# Antibody variants against a bacterial FCP1 homology domain-containing protein

The binder, an antibody Fv, covered a patch of helices and adjoining loops on a bacterial FCP1 homology domain-containing protein, where charged and polar side chains lay among hydrophobic ones. All structures and effects on binding described here were computed, and none was measured.

Target sequence: MKNREWHKEKIVSIDFDGVLSQYNGWEGEDITGKPIIGAKDFILRLIESGYKPVVFTTRNPELISSWLNEFGFPDIEVTNTKYPSLVYIDDRCVKFDGDFSKLDSDLKDYDVYWRKKDNRIFDSLKDSKK

Starting design: VH: QVQLVQSGAEVKKPGSSVKVSCKASGYNFGFYYIHWVRQAPGQGLEWMGWILPLNDKPQYNEKFKGRVTITADKSTSTAYMELSSLRSEDTAVYYCARNRKQRFYWGQGTTVTVSS VL: DIQMTQSPSSLSASVGDRVTITCKASQNIGLYVAWYQQKPGKAPKSLISSFGTLLSGVPSRFSGSGSGTDFTLTISSLQPEDFATYFCQQRYEPPRTFGQGTKVEIK

Modelled complex:
């Protein structure tokens, strides 16, 4: 991990739950979904295009490596550590473009797809100092 | 070293049950599926089912539904397959196996002979 | 369930021959096929993983190819130790199903 030349590895960090595995909200550490349709082929296309996919997850990396193997994914690195990456692919993110007022709005309107009632997570943020 | 050591050969009468054990060592037992596969004499391989020991959730081949029970004991790192209502066509070698980095690691096999 | 159909069921070949074994899936399974070798009285041995990847310790004369529904195991120059039964297995979804096997016999 030390001396690793991150910028040369062309890392694409990919979340597990909701990107590779079907996700309907947290059901416990030992409960994972089935592969999302197209996920295996997408990972293969990344590798064939010269990128290094890395699974960035809160789950146990050995368990997830075992899952990836059993469901036919290529042998790819799994980590709990955020690696320097070209991009981060996650089903729960807000893209920041330098505008905090837009970010406030994006957070206020953010819906999570697995909640069946009131998909919003955030109440209105308190107005900053005036 | 990764090892899967199975219980010894069994001779059973029709209508009875057999329970085969598979003791695992050399890896984190809870995190890897244990597969059960059988092979009748002169025949191909037949997947019976699997279990992930961590969550204790088996899945079975429909062909064996109602007759096969797969369990795992995390405290002893041992998986079990029980097949009930035995018939002569259940005569086979029964294997446990685990898959890591797309390589299957097999137990030595347990011969079960069903005869009257 | 996904059915895997191998052909031929058996073949006779001489040392040095090129051997080709095919496996057909009942539905599109992409690249998700594995190949095994089994000798009498022994557990199967993994040869080729999904995506045609040759496993470590397996001789380079073995190769796997194909996608979708049609898959091929090739032995480029048959050796005496290669006389065995070969199986394909789909790894696309449970239940994990195997082909019925191809027995490679000495001519």
């Amino acid at each position: 991990m030390k001396n690793r030349e991150w910028h040369k590895e062309k890392i694409v960090s990919i979340d597990f739950d909701g990107v590779l595995s079907q996700y309907n909200g947290w059901e416990g550490e030992d409960i994972t979904g089935k592969p999302i349709i197209g996920a295996k082929d997408f990972i293969l296309r990344l590798i064939e295009s010269g990128y290094k996919p890395v699974v960035f997850t809160t789950r146990n990396p050995e368990l997830i490596s075992s899952w990836l193997n059993e469901f036919g994914f290529p042998d790819i690195e799994v980590t709990n550590t955020k690696y320097p990456s070209l991009v981060y692919i996650d089903d729960r993110c807000v893209k920041f473009d330098g505008d905090f007022s837009k970010l406030d709005s994006d957070l206020k309107d953010y819906d999570v797809y697995w909640r069946k009632k009131d998909n919003r997570i955030f109440d209105s943020l308190k107005d900053s100092k005036k | 070293q990764v090892q899967l050591v199975q219980s010894g050969a069994e001779v059973k009468k029709p209508g009875s049950s057999v329970k085969v054990s598979c003791k695992a060592s050399g890896y984190n037992f809870g995190f890897y599926y244990i597969h059960w596969v059988r092979q009748a004499p002169g025949q191909g391989l037949e997947w019976m089912g699997w279990i992930l020991p961590l969550n204790d959730k088996p899945q079975y081949n429909e062909k064996f539904k109602g007759r096969v029970t797969i369990t795992a004991d995390k405290s002893t790192s041992t998986a079990y397959m029980e097949l009930s209502s035995l018939r002569s066509e259940d005569t086979a070698v029964y294997y446990c196996a685990r898959n890591r980095k797309q390589r299957f690691y097999w137990g030595q096999g347990t011969t079960v002979t069903v005869s009257s | 369930d996904i059915q895997m159909t191998q052909s031929p069921s058996s073949l006779s070949a001489s040392v040095g021959d090129r051997v080709t074994i095919t496996c057909k899936a009942s539905q599109n399974i992409g690249l998700y096929v594995a190949w095994y070798q089994q000798k009498p009285g022994k557990a199967p041995k993994s040869l080729i993983s999904s995506f045609g990847t040759l496993l470590s310790g397996v001789p380079s004369r073995f190769s796997g190819s194909g996608s979708g529904t049609d898959f091929t195991l090739t032995i480029s120059s048959l050796q005496p130790e290669d006389f065995a039964t070969y199986f394909c297995q789909q790894r696309y979804e449970p239940p994990r199903t195997f082909g019925q096997g191809t027995k490679v016999e000495i001519k």

The prefixes H: and L: mark the binder's heavy and light chains, and unprefixed residues belong to the target. Numbering is sequential along each chain rather than by an antibody scheme. At the start, the heavy chain lay along the helix running from Glu62 to Phe71 and reached Asp30 and Asp75, while the light chain met Lys40, Leu44 and the loop from Gly72 to Pro74. Each variant was made from the running best and compared with it.

## H:F31Y/H:Y33N

H:F31Y/H:Y33N weakened predicted binding. In CDR-H1, H:Tyr31 kept the phenylalanine's contacts with Asn60, Glu62, Leu63 and Ser66 and added a hydrogen bond to Asn60. H:Asn33 still lay against Glu70, but without a ring. Losing that broad surface may have outweighed the new bond, although neither change was tested alone.

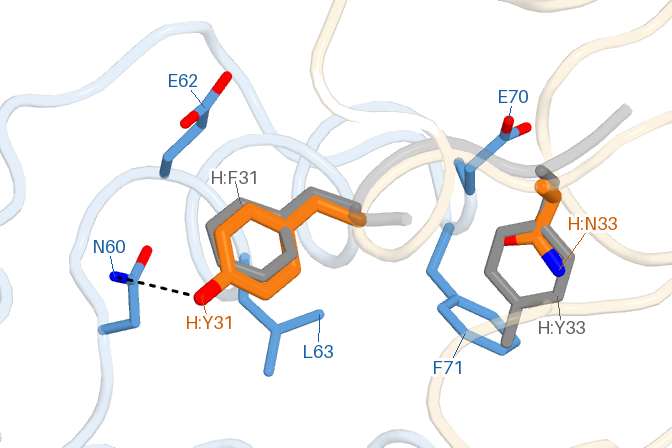
H:F31Y/H:Y33N is shown with Asn60, Glu62, Leu63, Glu70 and Phe71, with old side chains in gray, new ones in orange and target residues in blue. In every panel, a dashed line is a polar contact in that particular model; some don't hold up in repeat predictions, and the text doesn't count them.

## H:N99D/L:R96P

Predicted binding was essentially unchanged by H:N99D/L:R96P. In CDR-H3, H:Asp99 retained a hydrogen bond to Asn69 but placed a negative charge near Glu70. In CDR-L3, proline removed the bond from L:Arg96 to the Glu70 backbone. New packing between L:Pro94 and Phe71 may have offset these apparent costs.

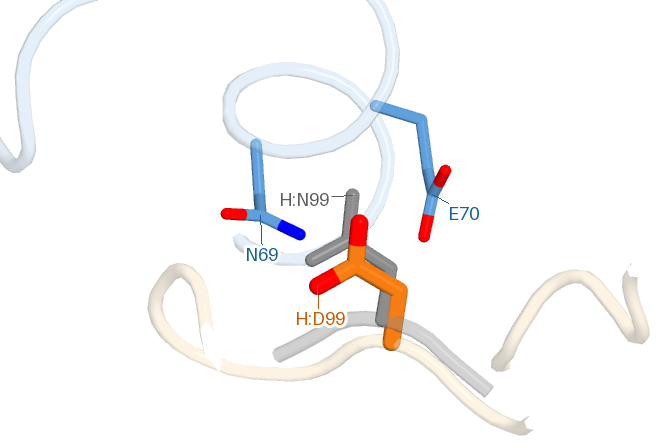
H:N99D is shown beside Asn69 and Glu70.

## H:N99R

With H:N99R, predicted binding was much weaker, and the complex could not be modelled with confidence. H:Asn99 had hydrogen-bonded to Asn69 and rested against Glu70. Arginine could in principle complement Glu70, but it was probably too long for a site that had accommodated the compact asparagine and aspartate.

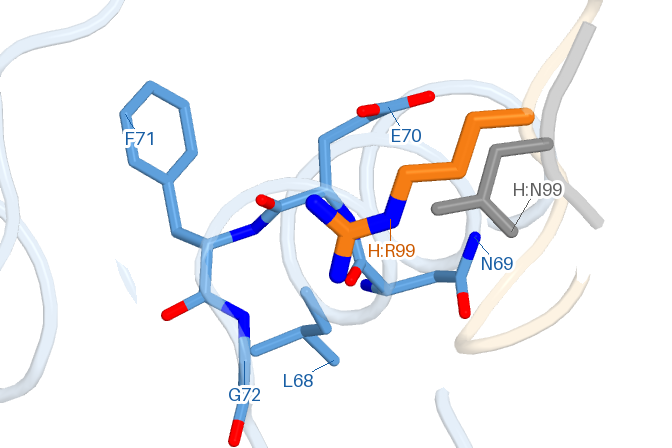
H:N99R is laid onto the earlier pose, among Leu68, Asn69, Glu70, Phe71 and Gly72.

## H:G30K

H:G30K strengthened predicted binding and became the running best. Neither glycine nor lysine at this CDR-H1 position made a steady target contact. Elsewhere, a hydrogen bond from H:Asn99 moved from Asn69 to Glu70, L:Leu31 settled against Lys40 and Asp41, and light-chain contacts with Gly72 and Phe73 lapsed. The benefit was presumably indirect, perhaps through a less flexible loop or added positive charge near an acidic helix.

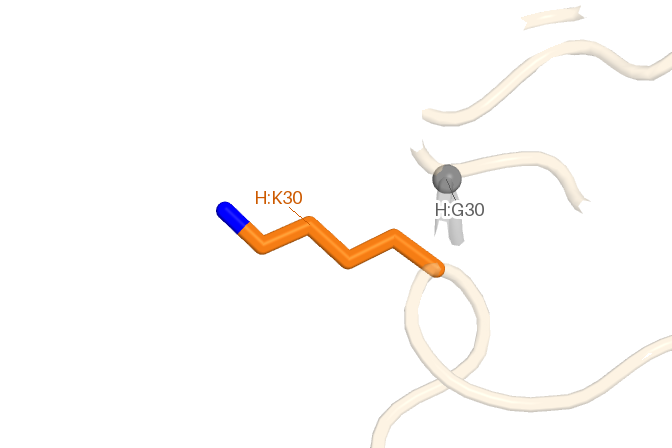
H:G30K is shown with no target residue close enough to be drawn.

## H:Q102I

Predicted binding became far weaker with H:Q102I. In the running best, this CDR-H3 glutamine only grazed Asn69, Phe73 and Pro74, and isoleucine was similarly distant from Asn69, Gly72 and Phe73. Local contacts therefore did not explain the drop. Light-chain contacts with Lys40 and Pro35 were lost, suggesting that the branched, nonpolar side chain disturbed how the loops sat together.

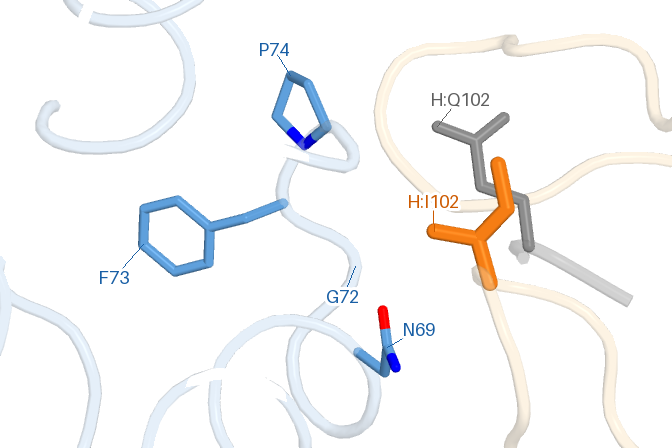
H:Q102I is shown near Asn69, Gly72, Phe73 and Pro74.

## L:N28H

The CDR-L1 change L:N28H gave weaker predicted binding. Both side chains merely brushed Ile37. L:Tyr32 lost its hydrogen bond to the Ile36 backbone, L:Arg96 lost its salt bridge with Glu70, and H:Asn99 switched from Glu70 back to Asn69. The cost may have come from this looser hold on Glu70.

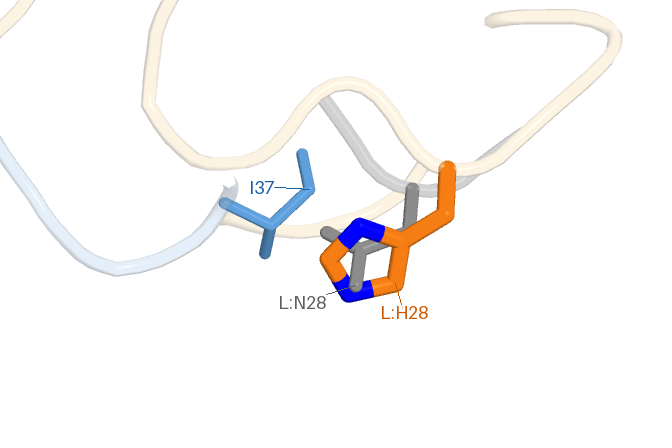
L:N28H is shown next to Ile37.

## L:L31D

Predicted binding was stronger with L:L31D, which was carried forward alongside H:G30K. This CDR-L1 residue gave up the leucine's packing against Lys40 and Asp41 but kept its backbone hydrogen bond to Lys40. A carboxylate plausibly suited the nearby lysine better than a hydrophobic group did, although no salt bridge appeared in this model.

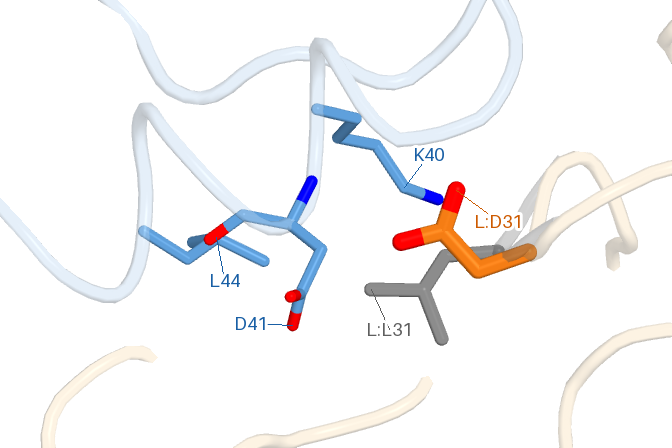
L:L31D is shown with Lys40, Asp41 and Leu44.

## H:L52I

H:L52I left predicted binding about level and was not retained. In CDR-H2, leucine had skimmed Leu63, and isoleucine skimmed both Leu63 and Ser66. Packing against Phe71 passed from L:Arg96 to H:Trp50. Such a lightly engaged position apparently accepted either hydrophobic shape.

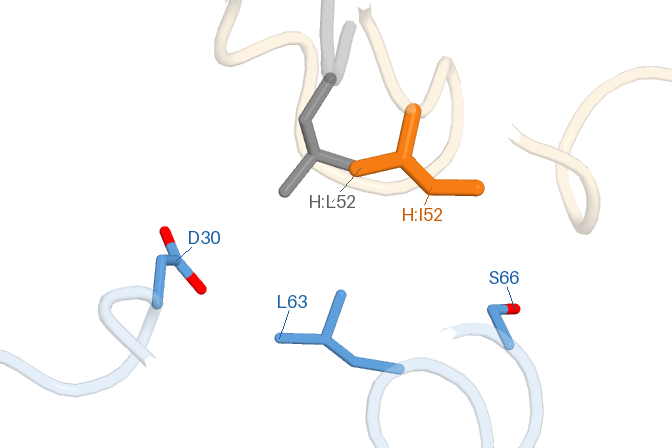
H:L52I is shown near Asp30, Leu63 and Ser66.

## H:R100D/L:Y92I

H:R100D/L:Y92I made predicted binding stronger, and both changes joined the running best. H:Arg100 in CDR-H3 had lacked a steady contact, whereas aspartate hydrogen-bonded to Asn69, and neighbouring H:Lys101 gained a backbone-to-backbone bond with the same residue. In CDR-L3, L:Ile92 kept the tyrosine's packing against Ile37 but gave up Gln22, Lys34 and Pro35. A firmer grip on Asn69 was a plausible source of the gain, but the two contributions could not be separated.

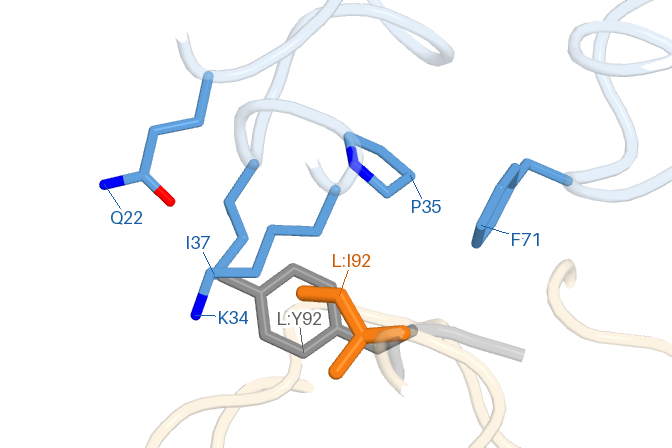
L:Y92I is shown with Gln22, Lys34, Pro35, Ile37 and Phe71.

## L:F51W

L:F51W made little difference to predicted binding and was set aside. The CDR-L2 phenylalanine had rested on Lys40 and Leu44, while tryptophan rested on Lys40 and Asp41. Either ring could cover the aliphatic stem of the lysine, and the larger one seemed only to exchange one neighbour for another.

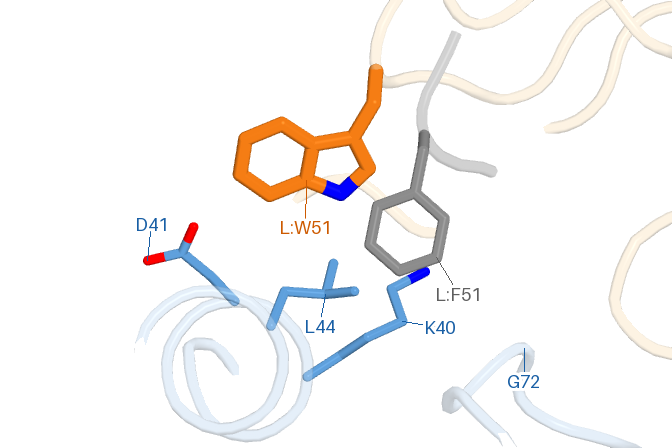
L:F51W is shown with Lys40, Asp41, Leu44 and Gly72.

## H:K101H/L:Y32V

For H:K101H/L:Y32V, predicted binding was much weaker and no reliable pose emerged. H:Lys101 had bonded to Asn69 through its backbone, lain against Pro74 and formed a salt bridge with Asp75. L:Tyr32 in CDR-L1 had contacted Pro35, Lys40 and Phe71. Histidine is shorter than lysine and mostly uncharged, and valine cannot span what a tyrosine ring does, so either change could have been responsible.

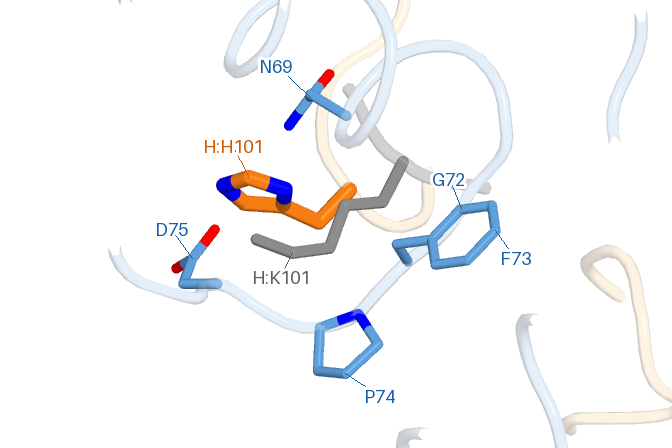
H:K101H is laid onto the earlier pose, near Asn69, Gly72, Phe73, Pro74 and Asp75.

## L:N28V/L:I92W

L:N28V/L:I92W greatly weakened predicted binding. Both original residues had lain against Ile37. In the variant the binder shifted, leaving L:Val28 without a steady contact and L:Trp92 against Lys40 and Leu44. H:Tyr33 and H:Leu52 came away from Ser66, and H:Tyr32 from Asn69. The bulky indole may have forced the move, though the valine could also have contributed.

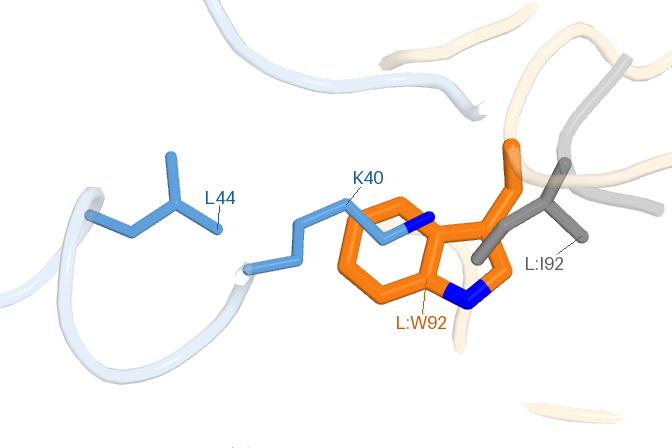
L:I92W is shown with Lys40 and Leu44, with the old binder laid onto the new pose.

## L:E93Q

Predicted binding was far weaker after L:E93Q, and the binder's placement became uncertain. This CDR-L3 glutamate had lain against Lys34 and formed a salt bridge with it. Because glutamine has nearly the same size and shape, the result pointed to the negative charge as the feature that mattered.

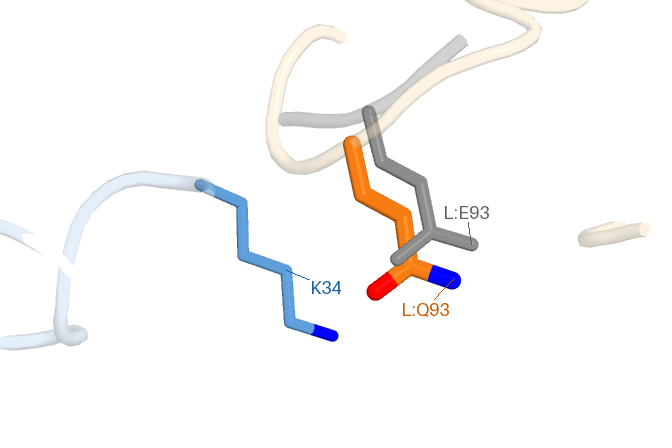
L:E93Q is laid onto the earlier pose, beside Lys34.

## H:N55P/L:E93Q

H:N55P/L:E93Q also gave much weaker predicted binding, with no dependable pose. H:Asn55 in CDR-H2 had hydrogen-bonded to Asp30, which proline has no donor to do. However, L:E93Q alone had already caused a large loss, so the effect of the proline remained unknown.

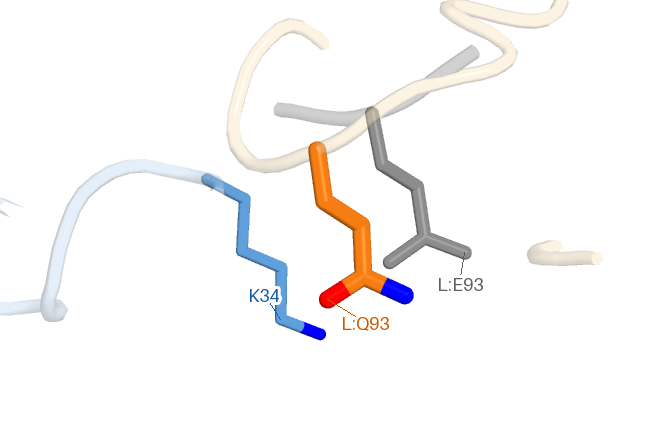
L:E93Q from the paired variant is laid onto the earlier pose, beside Lys34.

## H:F31H

With H:F31H, predicted binding stayed about the same, and the running best stood. Histidine reproduced both the packing against Glu62 and the backbone hydrogen bond to Ser66. A smaller, more polar ring apparently sufficed, consistent with a bond that did not involve the side chain.

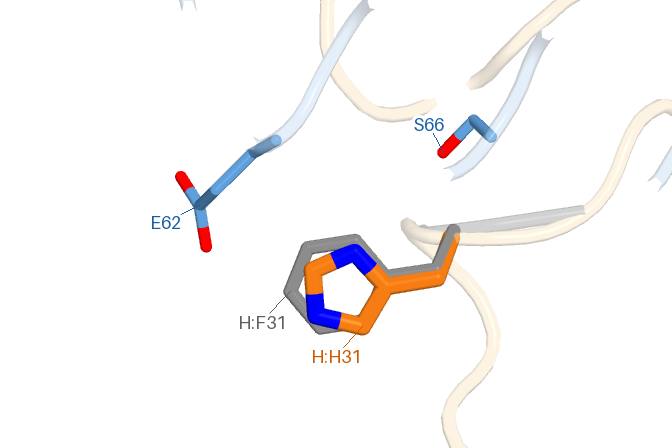
H:F31H is shown with Glu62 and Ser66.

## H:H35N/L:N28E

The pair H:H35N/L:N28E weakened predicted binding. H:Asn35 in CDR-H1 preserved the histidine's hydrogen bond to Glu70, while L:Glu28 made only a glancing contact with Ile37. H:Asn99 exchanged a bond to Glu70 for one to the Asn69 backbone, and H:Asp100 lost its bond to Asn69. This disturbed polar network may explain the loss, which could not be assigned to either change.

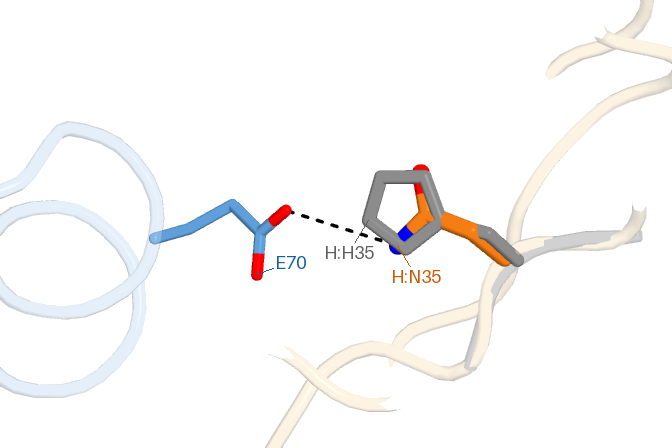
H:H35N is shown beside Glu70.

## H:Y33S

H:Y33S led to far weaker predicted binding. The tyrosine had lain across Ser66 and Glu70, whereas serine scarcely reached Ser66 and Asn69. The binder shifted, losing contacts from H:Asn99 and L:Arg96 to Glu70 and from L:Glu93 to Lys34. The ring probably braced the binder against the helix, in keeping with the weaker predicted binding of the variant containing H:Y33N.

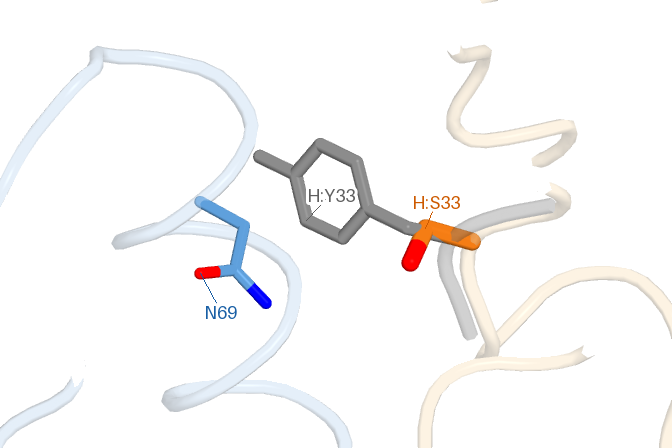
H:Y33S is shown near Asn69, with the old binder laid onto the new pose.

## The final design

The best design overall carried H:G30K, L:L31D and H:R100D/L:Y92I. Its predicted binding was much stronger than that of the starting design, and its interface was modelled with confidence. In this model, L:Asp31 formed a salt bridge with Lys40.

Final sequence: VH: QVQLVQSGAEVKKPGSSVKVSCKASGYNFKFYYIHWVRQAPGQGLEWMGWILPLNDKPQYNEKFKGRVTITADKSTSTAYMELSSLRSEDTAVYYCARNDKQRFYWGQGTTVTVSS VL: DIQMTQSPSSLSASVGDRVTITCKASQNIGDYVAWYQQKPGKAPKSLISSFGTLLSGVPSRFSGSGSGTDFTLTISSLQPEDFATYFCQQRIEPPRTFGQGTKVEIK

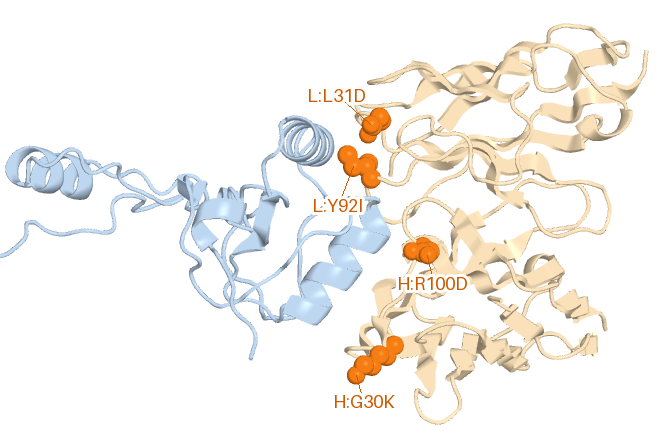
The whole final complex is shown with the target in pale blue, the binder in pale orange and the side chains that differ from the start as orange spheres.

## What the predictions favored against this target

The modelled interface centred on Asn69 and Glu70. The predictions favored an aromatic ring at H:33 across the helix, a compact polar residue at H:99, and partners for Glu70 in H:His35, L:Arg91 and L:Arg96, although the last was replaced without net cost in one pair. H:Asp100 served Asn69, with its benefit seen only together with L:Ile92 against Ile37.

Around this centre, the predictions favored complementary charges: glutamate at L:93 for Lys34, aspartate at L:31 for Lys40 and, on less direct evidence, lysine at H:101 for Asp75. Lysine at H:30, glutamine at H:102 and asparagine at L:28 were preferred despite little or no direct contact. H:31, H:52 and L:51 tolerated similar side chains without gain.

The changes to avoid, by these predictions, were neutralizing L:Glu93, shrinking H:Tyr33, and placing arginine at H:99, isoleucine at H:102 or histidine at L:28. Tryptophan at L:92 and loss of the L:Tyr32 ring were also suspect, though each was tested only in a pair.